Student: The target is an MGMT family protein: MAFEMAVYEVVRLIPRGKVSTYGAVARCAGKGGARAVGSALARNPFAPEVPCHRVVRSNGALGGFSGQTEGPEMDRKTRMLRAEGVEVVKGVVDMDRFGVEPG

The starting design is a 91-residue minibinder: MPKPTKKEVEELAKKVEDAYNDPDISDKDLEWLFSDLQQMILNLAEGELRREIRREFNKKAVEVASMEPKKAKEKLFKQILRHAKVALENQ

In silico complex, binder last:
């Protein structure tokens, strides 16, 4: 519970039009890894106020290796990011342009 | 926020290598391990080296996006381990 709430508070700080990574969020929340953050965000009861769609993998990928970023959930994440002005190319965000450290 | 130690990076790199070679590993578990190691490499690297590695990770992600999963995993694995080595050698 404390870890999940820490994750949500860190993610809440990610500005519209920017993204951060599961690993960076984990570091700011205190501990855990990318998987633990992913699990906490999957259980996020505060969407869209806590903007879990703004959290991507460390290389900018929304998820998966290839072809595994398809499906309704990934399509929704892509649309939400694009609506905020974040460019998504083949399921990947340009981290130089759109990446921020949380907080 | 403290940088990871070289030992922490080396240990995670070995865990990722073992996972990659494990025939029973799920793609989802491997994805999380790749992501953890990539982040740790970026946290270890500094300045221009960090920016260069981030750009290389980003470019590779786009490159492998349309590949079959087995080939994508192989290319990502090799790139990630190479950059772990580069980051460790520049400490």
């Amino acid at each position: 519970m404390a870890f999940e709430m820490a994750v949500y508070e860190v993610v809440r700080l990610i500005p519209r039009g920017k993204v951060s990574t599961y690993g960076a969020v984990a570091r700011c929340a205190g501990k855990g890894g990318a998987r633990a953050v992913g699990s906490a965000l999957a259980r996020n009861p505060f969407a869209p106020e806590v903007p879990c769609h703004r959290v991507v993998r460390s290389n900018g990928a929304l998820g998966g290796f290839s072809g595994q970023t398809e499906g309704p959930e990934m399509d929704r994440k892509t649309r939400m990011l694009r609506a905020e002005g974040v460019e998504v190319v083949k399921g990947v965000v340009d981290m130089d342009r759109f990446g921020v450290e949380p907080g | 926020m403290p940088k990871p130690t070289k030992k922490e990076v080396e240990e995670l790199a070995k865990k990722v290598e073992d996972a990659y070679n494990d025939p029973d590993i799920s793609d989802k578990d491997l994805e999380w391990l790749f992501s953890d190691l990539q982040q740790m490499i970026l946290n270890l690297a500094e300045g221009e080296l960090r920016r260069e590695i981030r750009r290389e990770f980003n470019k590779k992600a786009v490159e492998v996006a349309s590949m079959e999963p087995k080939k994508a995993k192989e290319k990502l694995f090799k790139q990630i381990l190479r950059h772990a080595k580069v980051a460790l050698e520049n400490q």

How does it sit?

Tutor: Every structure and binding effect here is computed rather than measured. Binder helix 2 runs past the target's Y22, A34, R35 and the loop carrying R57, S58 and F65. Helix 3 meets target N59 and V92 through D96, helix 4 reaches target F65, and the N-terminus touches target R27.

Student: Is binder change S66->D enhancing, neutral or detrimental for affinity?

Tutor: Neutral, as predicted. This loop serine only grazes the target's own S66. Aspartate forms a salt bridge with target K90, to no evident benefit, so the starting design remains the incumbent, our best so far.

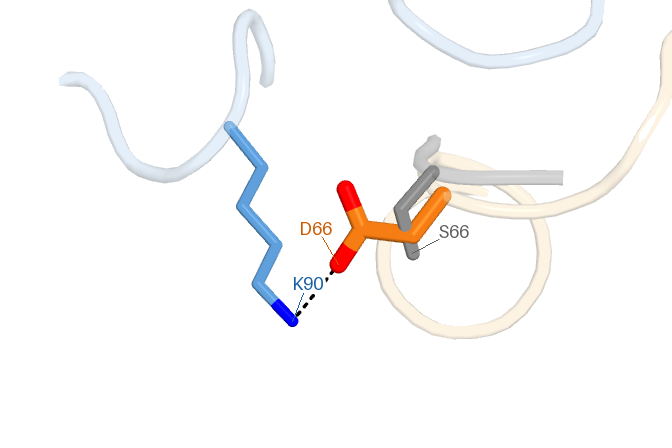
S66->D beside target K90, with the old side chain gray, the new one orange and target residues blue. Dashes in these pictures mark polar contacts in a single prediction; the description keeps to bonds found in a majority of the models.

Student: Does the D29->T mutant show enhanced affinity over the incumbent?

Tutor: No, predicted affinity is comparable, and the incumbent stays. On helix 2, a salt bridge to target R35 becomes a hydrogen bond, apparently an adequate substitute.

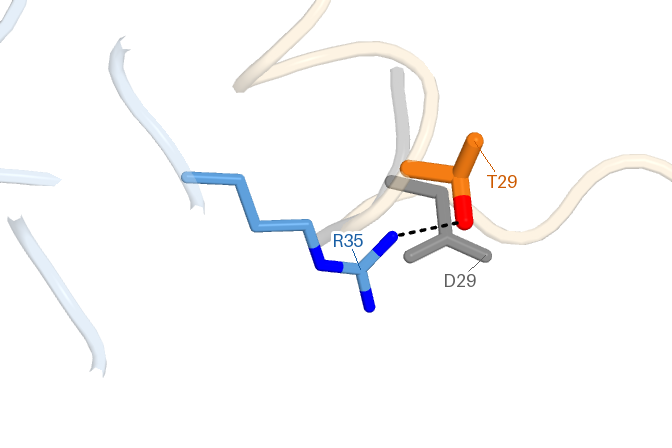
D29->T beside target R35.

Student: I wonder how W32->Y + N58->Q affects recognition of the target.

Tutor: Predicted recognition suffers greatly. On helix 2, tyrosine keeps tryptophan's contacts with target A34, R35 and G38 but misses Y22 and R57. On helix 3, asparagine hydrogen-bonds to the target backbone at N59, V93 and M95, while the longer glutamine retains only the M95 bond. Either change could be responsible.

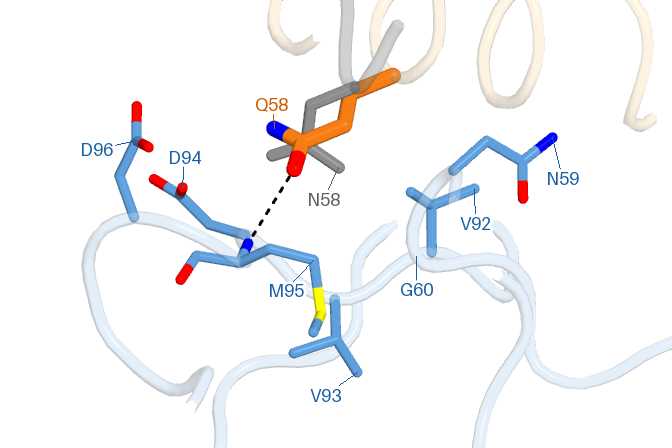
N58->Q among target N59, V93, D94 and M95.

Student: How would you classify M1->Q + F34->Y?

Tutor: Enhancing, in the prediction, so this becomes the incumbent. Binder Q1 rests against target R27 as methionine did, adding a hydrogen bond through its own backbone. On helix 2, Y34 preserves the packing against target F65. Binder A65 also gains a backbone hydrogen bond with target G67. Neither change can be credited alone.

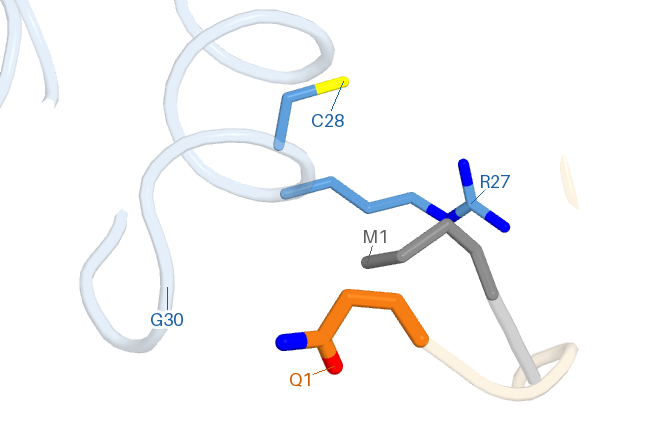
M1->Q near target R27, C28 and G30.

Student: Does E31->K + A72->Y improve on the incumbent's affinity?

Tutor: No, predicted affinity is sharply diminished. Binder E31, on helix 2, pairs with target R57, and A72, on helix 4, touches target F65. The mutant cannot be placed reliably. Lysine facing arginine could repel, or tyrosine could crowd the loop, but their effects are not separated.

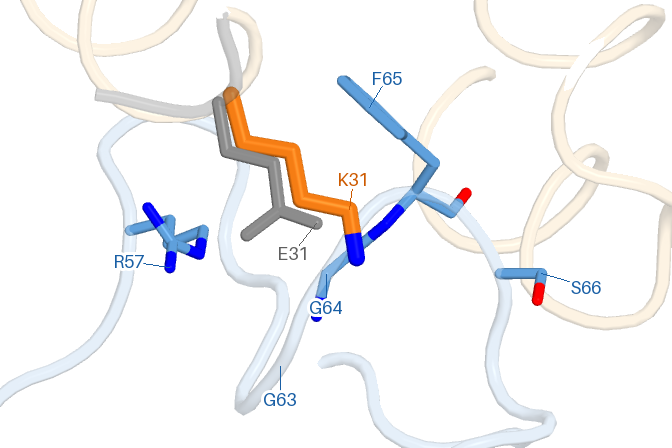
E31->K laid onto the earlier design's pose, near target R57, G64 and F65.

Student: Could you help me understand what W32->R does to recognition?

Tutor: Modelled recognition suffers badly. Tryptophan's broad packing shrinks to contact with target R35 alone, placing positive charges together, and binder D29 loses its salt bridge there. Lost packing and repulsion probably both contribute.

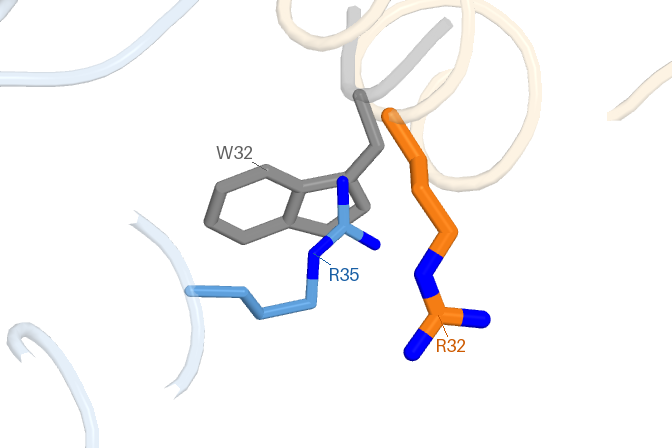
W32->R beside target R35, with the old binder laid onto the new pose.

Student: Is W32->T + N58->Q enhancing, neutral or detrimental?

Tutor: Strongly detrimental, by prediction, with no dependable bound arrangement. Threonine seems too small to cover tryptophan's patch, and glutamine may disturb asparagine's bonds to the target backbone. Their shares are unknown.

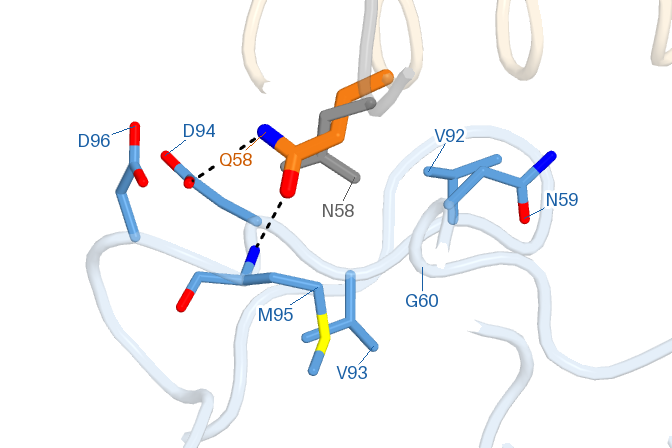
N58->Q near target N59, V93 and M95.

Student: Does Q39->K show enhanced affinity?

Tutor: No, computed affinity is greatly diminished. This helix 2 glutamine hydrogen-bonds to target T21 and S58 and lies against G23 and A24. Lysine gives up those contacts and brings its positive charge near target R27, a likely further penalty.

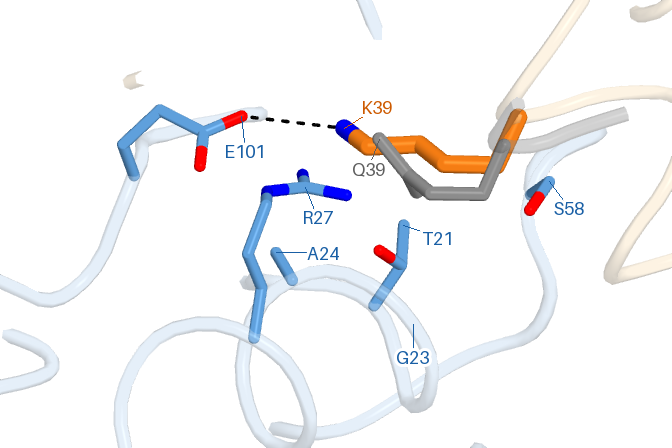
Q39->K among target T21, R27 and S58.

Student: What happens to recognition with D36->H?

Tutor: It is predicted to suffer severely. On helix 2, aspartate hydrogen-bonds to the backbone of target A34, while histidine finds no lasting partner. A compact carboxylate is good at accepting a bond from a backbone amide, which may explain the preference.

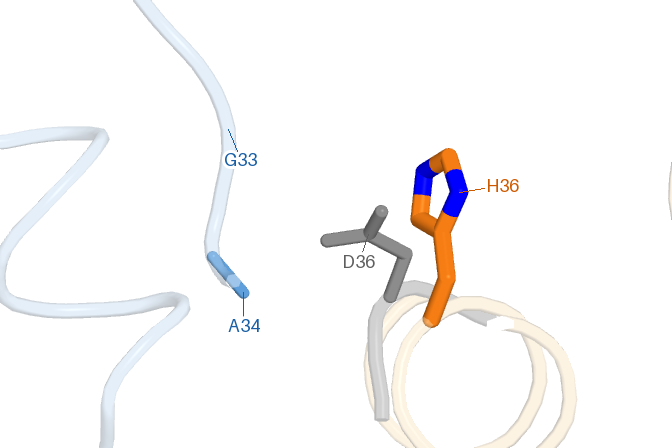
D36->H beside target G33 and A34.

Student: How would you classify R54->H?

Tutor: Detrimental to predicted affinity. From helix 3, arginine lies against target M95 and forms a salt bridge with D96. Histidine keeps the M95 contact and bonds to the backbone of target S58, which apparently cannot replace the charge pair.

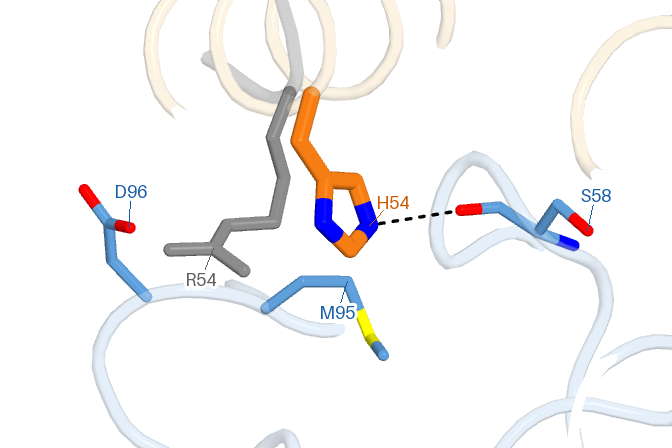
R54->H with target S58, M95 and D96.

Student: Does A61->Q bind more tightly than the incumbent?

Tutor: No, expected affinity is diminished. This helix 3 alanine nestles against target N59 and V92. Glutamine keeps both and adds hydrogen bonds to target N59 and the F65 backbone, though binder Q1 loses its bond to target R27. The contacts don't clearly explain the decline; space may be tight.

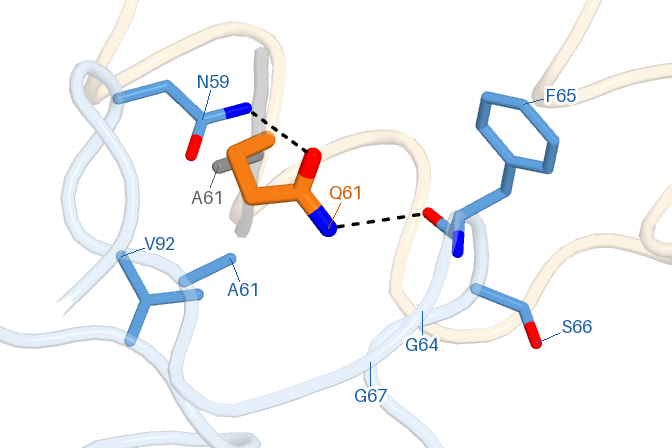
A61->Q among target N59, F65 and V92.

Student: I wonder how recognition responds to Q39->L.

Tutor: It suffers heavily in the prediction. Leucine touches target G23, but its side chain cannot hydrogen-bond to T21 or S58, and binder D36 loses its bond to target A34. Since leucine and lysine both fare poorly, glutamine's hydrogen bonds probably matter.

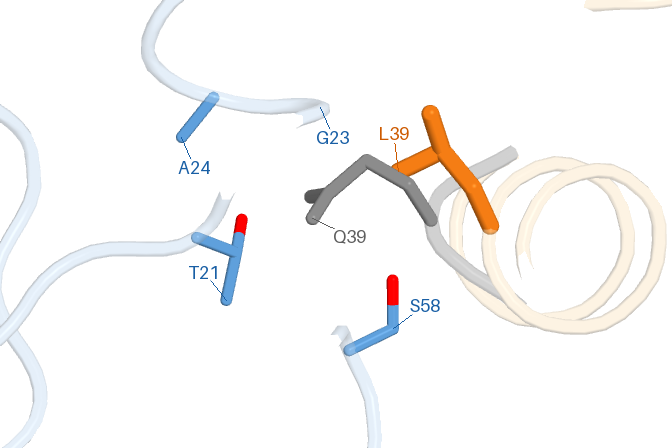
Q39->L among target T21, G23, A24 and S58.

Student: Is Q39->N + A61->H enhancing, neutral or detrimental?

Tutor: Very detrimental, as modelled, and no trustworthy placement emerges. Asparagine may be too short to span target T21 and S58, while histidine may crowd target N59 and V92. Neither explanation is isolated.

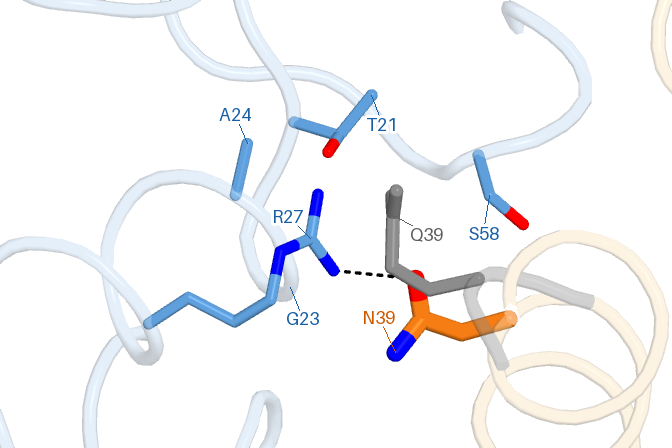
Q39->N near target T21, G23 and S58.

Student: Does L30->F show enhanced affinity?

Tutor: No, predicted affinity falls steeply. Either side chain reaches target F65 from helix 2, but with phenylalanine, binder Y34 loses that same partner and W32 loses target R57. The larger ring may unsettle its neighbours.

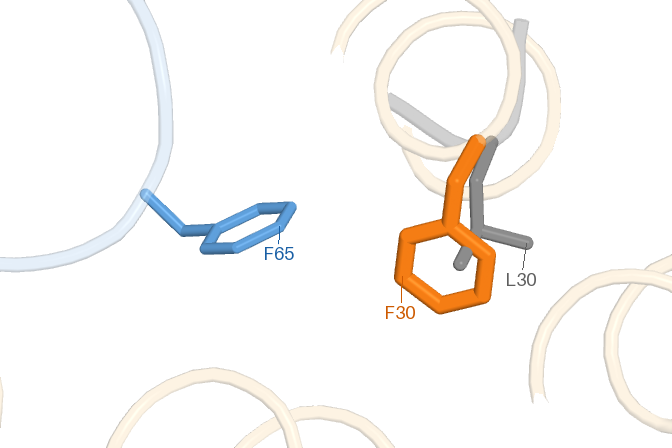
L30->F beside target F65.

Student: How does D29->Q affect recognition?

Tutor: Predicted recognition suffers. The salt bridge with target R35 gives way to a glancing contact. Threonine is also uncharged, yet keeps a hydrogen bond and is tolerated, so a steady polar contact seems more important here than charge.

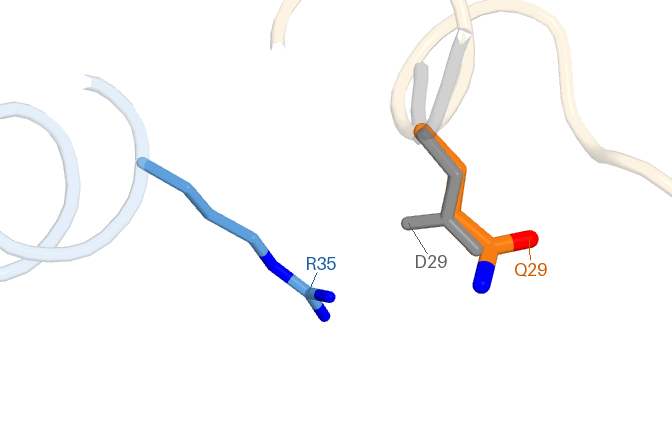
D29->Q beside target R35.

Student: How would you classify S35->D?

Tutor: Enhancing for predicted affinity, making it the incumbent. On helix 2, serine's hydrogen bond to target R57 becomes a salt bridge. Aspartate also touches target A34 and bonds more extensively with S58. That charge match plausibly outweighs the lost contacts with target A24 and G67.

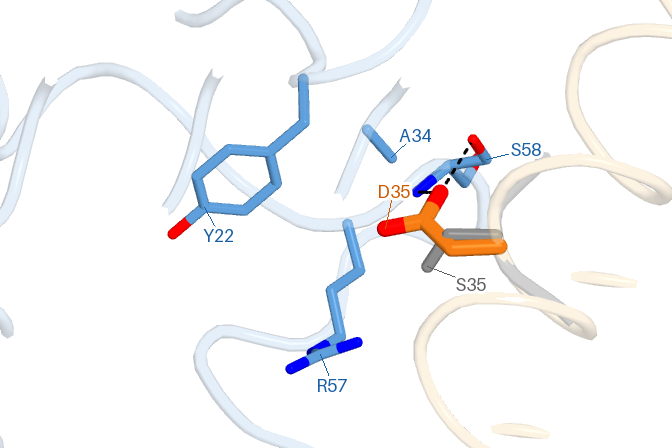
S35->D among target Y22, A34, R57 and S58.

Student: Which design is best overall?

Tutor: The one carrying M1->Q + F34->Y + S35->D, with a confidently modelled interface and far better predicted binding than the start: QPKPTKKEVEELAKKVEDAYNDPDISDKDLEWLYDDLQQMILNLAEGELRREIRREFNKKAVEVASMEPKKAKEKLFKQILRHAKVALENQ

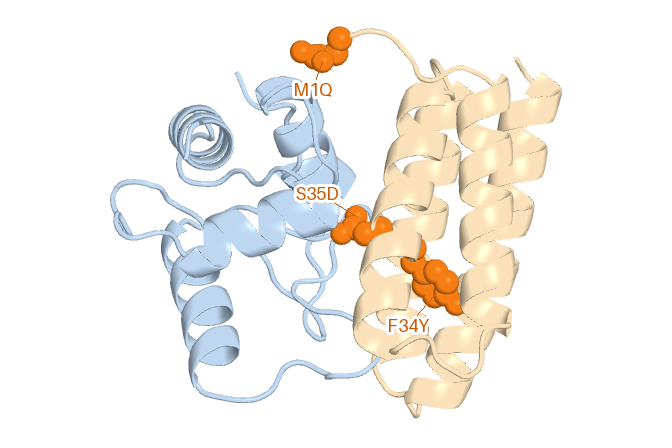
The final complex, with the target pale blue, the binder pale orange and side chains that differ from the start as orange spheres.

Student: What does this target want from a binder?

Tutor: The predictions favor an acidic helix 2 built around a broad aromatic residue. Binder W32 covers the patch around target Y22 and R35, binder E31 and D35 pair with target R57, and position 29 offers target R35 a salt bridge or hydrogen bond. Precise polar fits also seem important: binder D36 to the target's A34 backbone, and binder Q39 to target T21 and S58.

On helix 3, they favor arginine at 54 facing target D96 and a small residue at 61. Binder N58 bonds neatly to the target backbone, although, like E31, Q1 and Y34, its individual contribution is unresolved.

They disfavor positive charges beside the target's arginines, trading away the tryptophan at 32 or the hydrogen bonds at 36 and 39, and extra bulk at 30 or 61.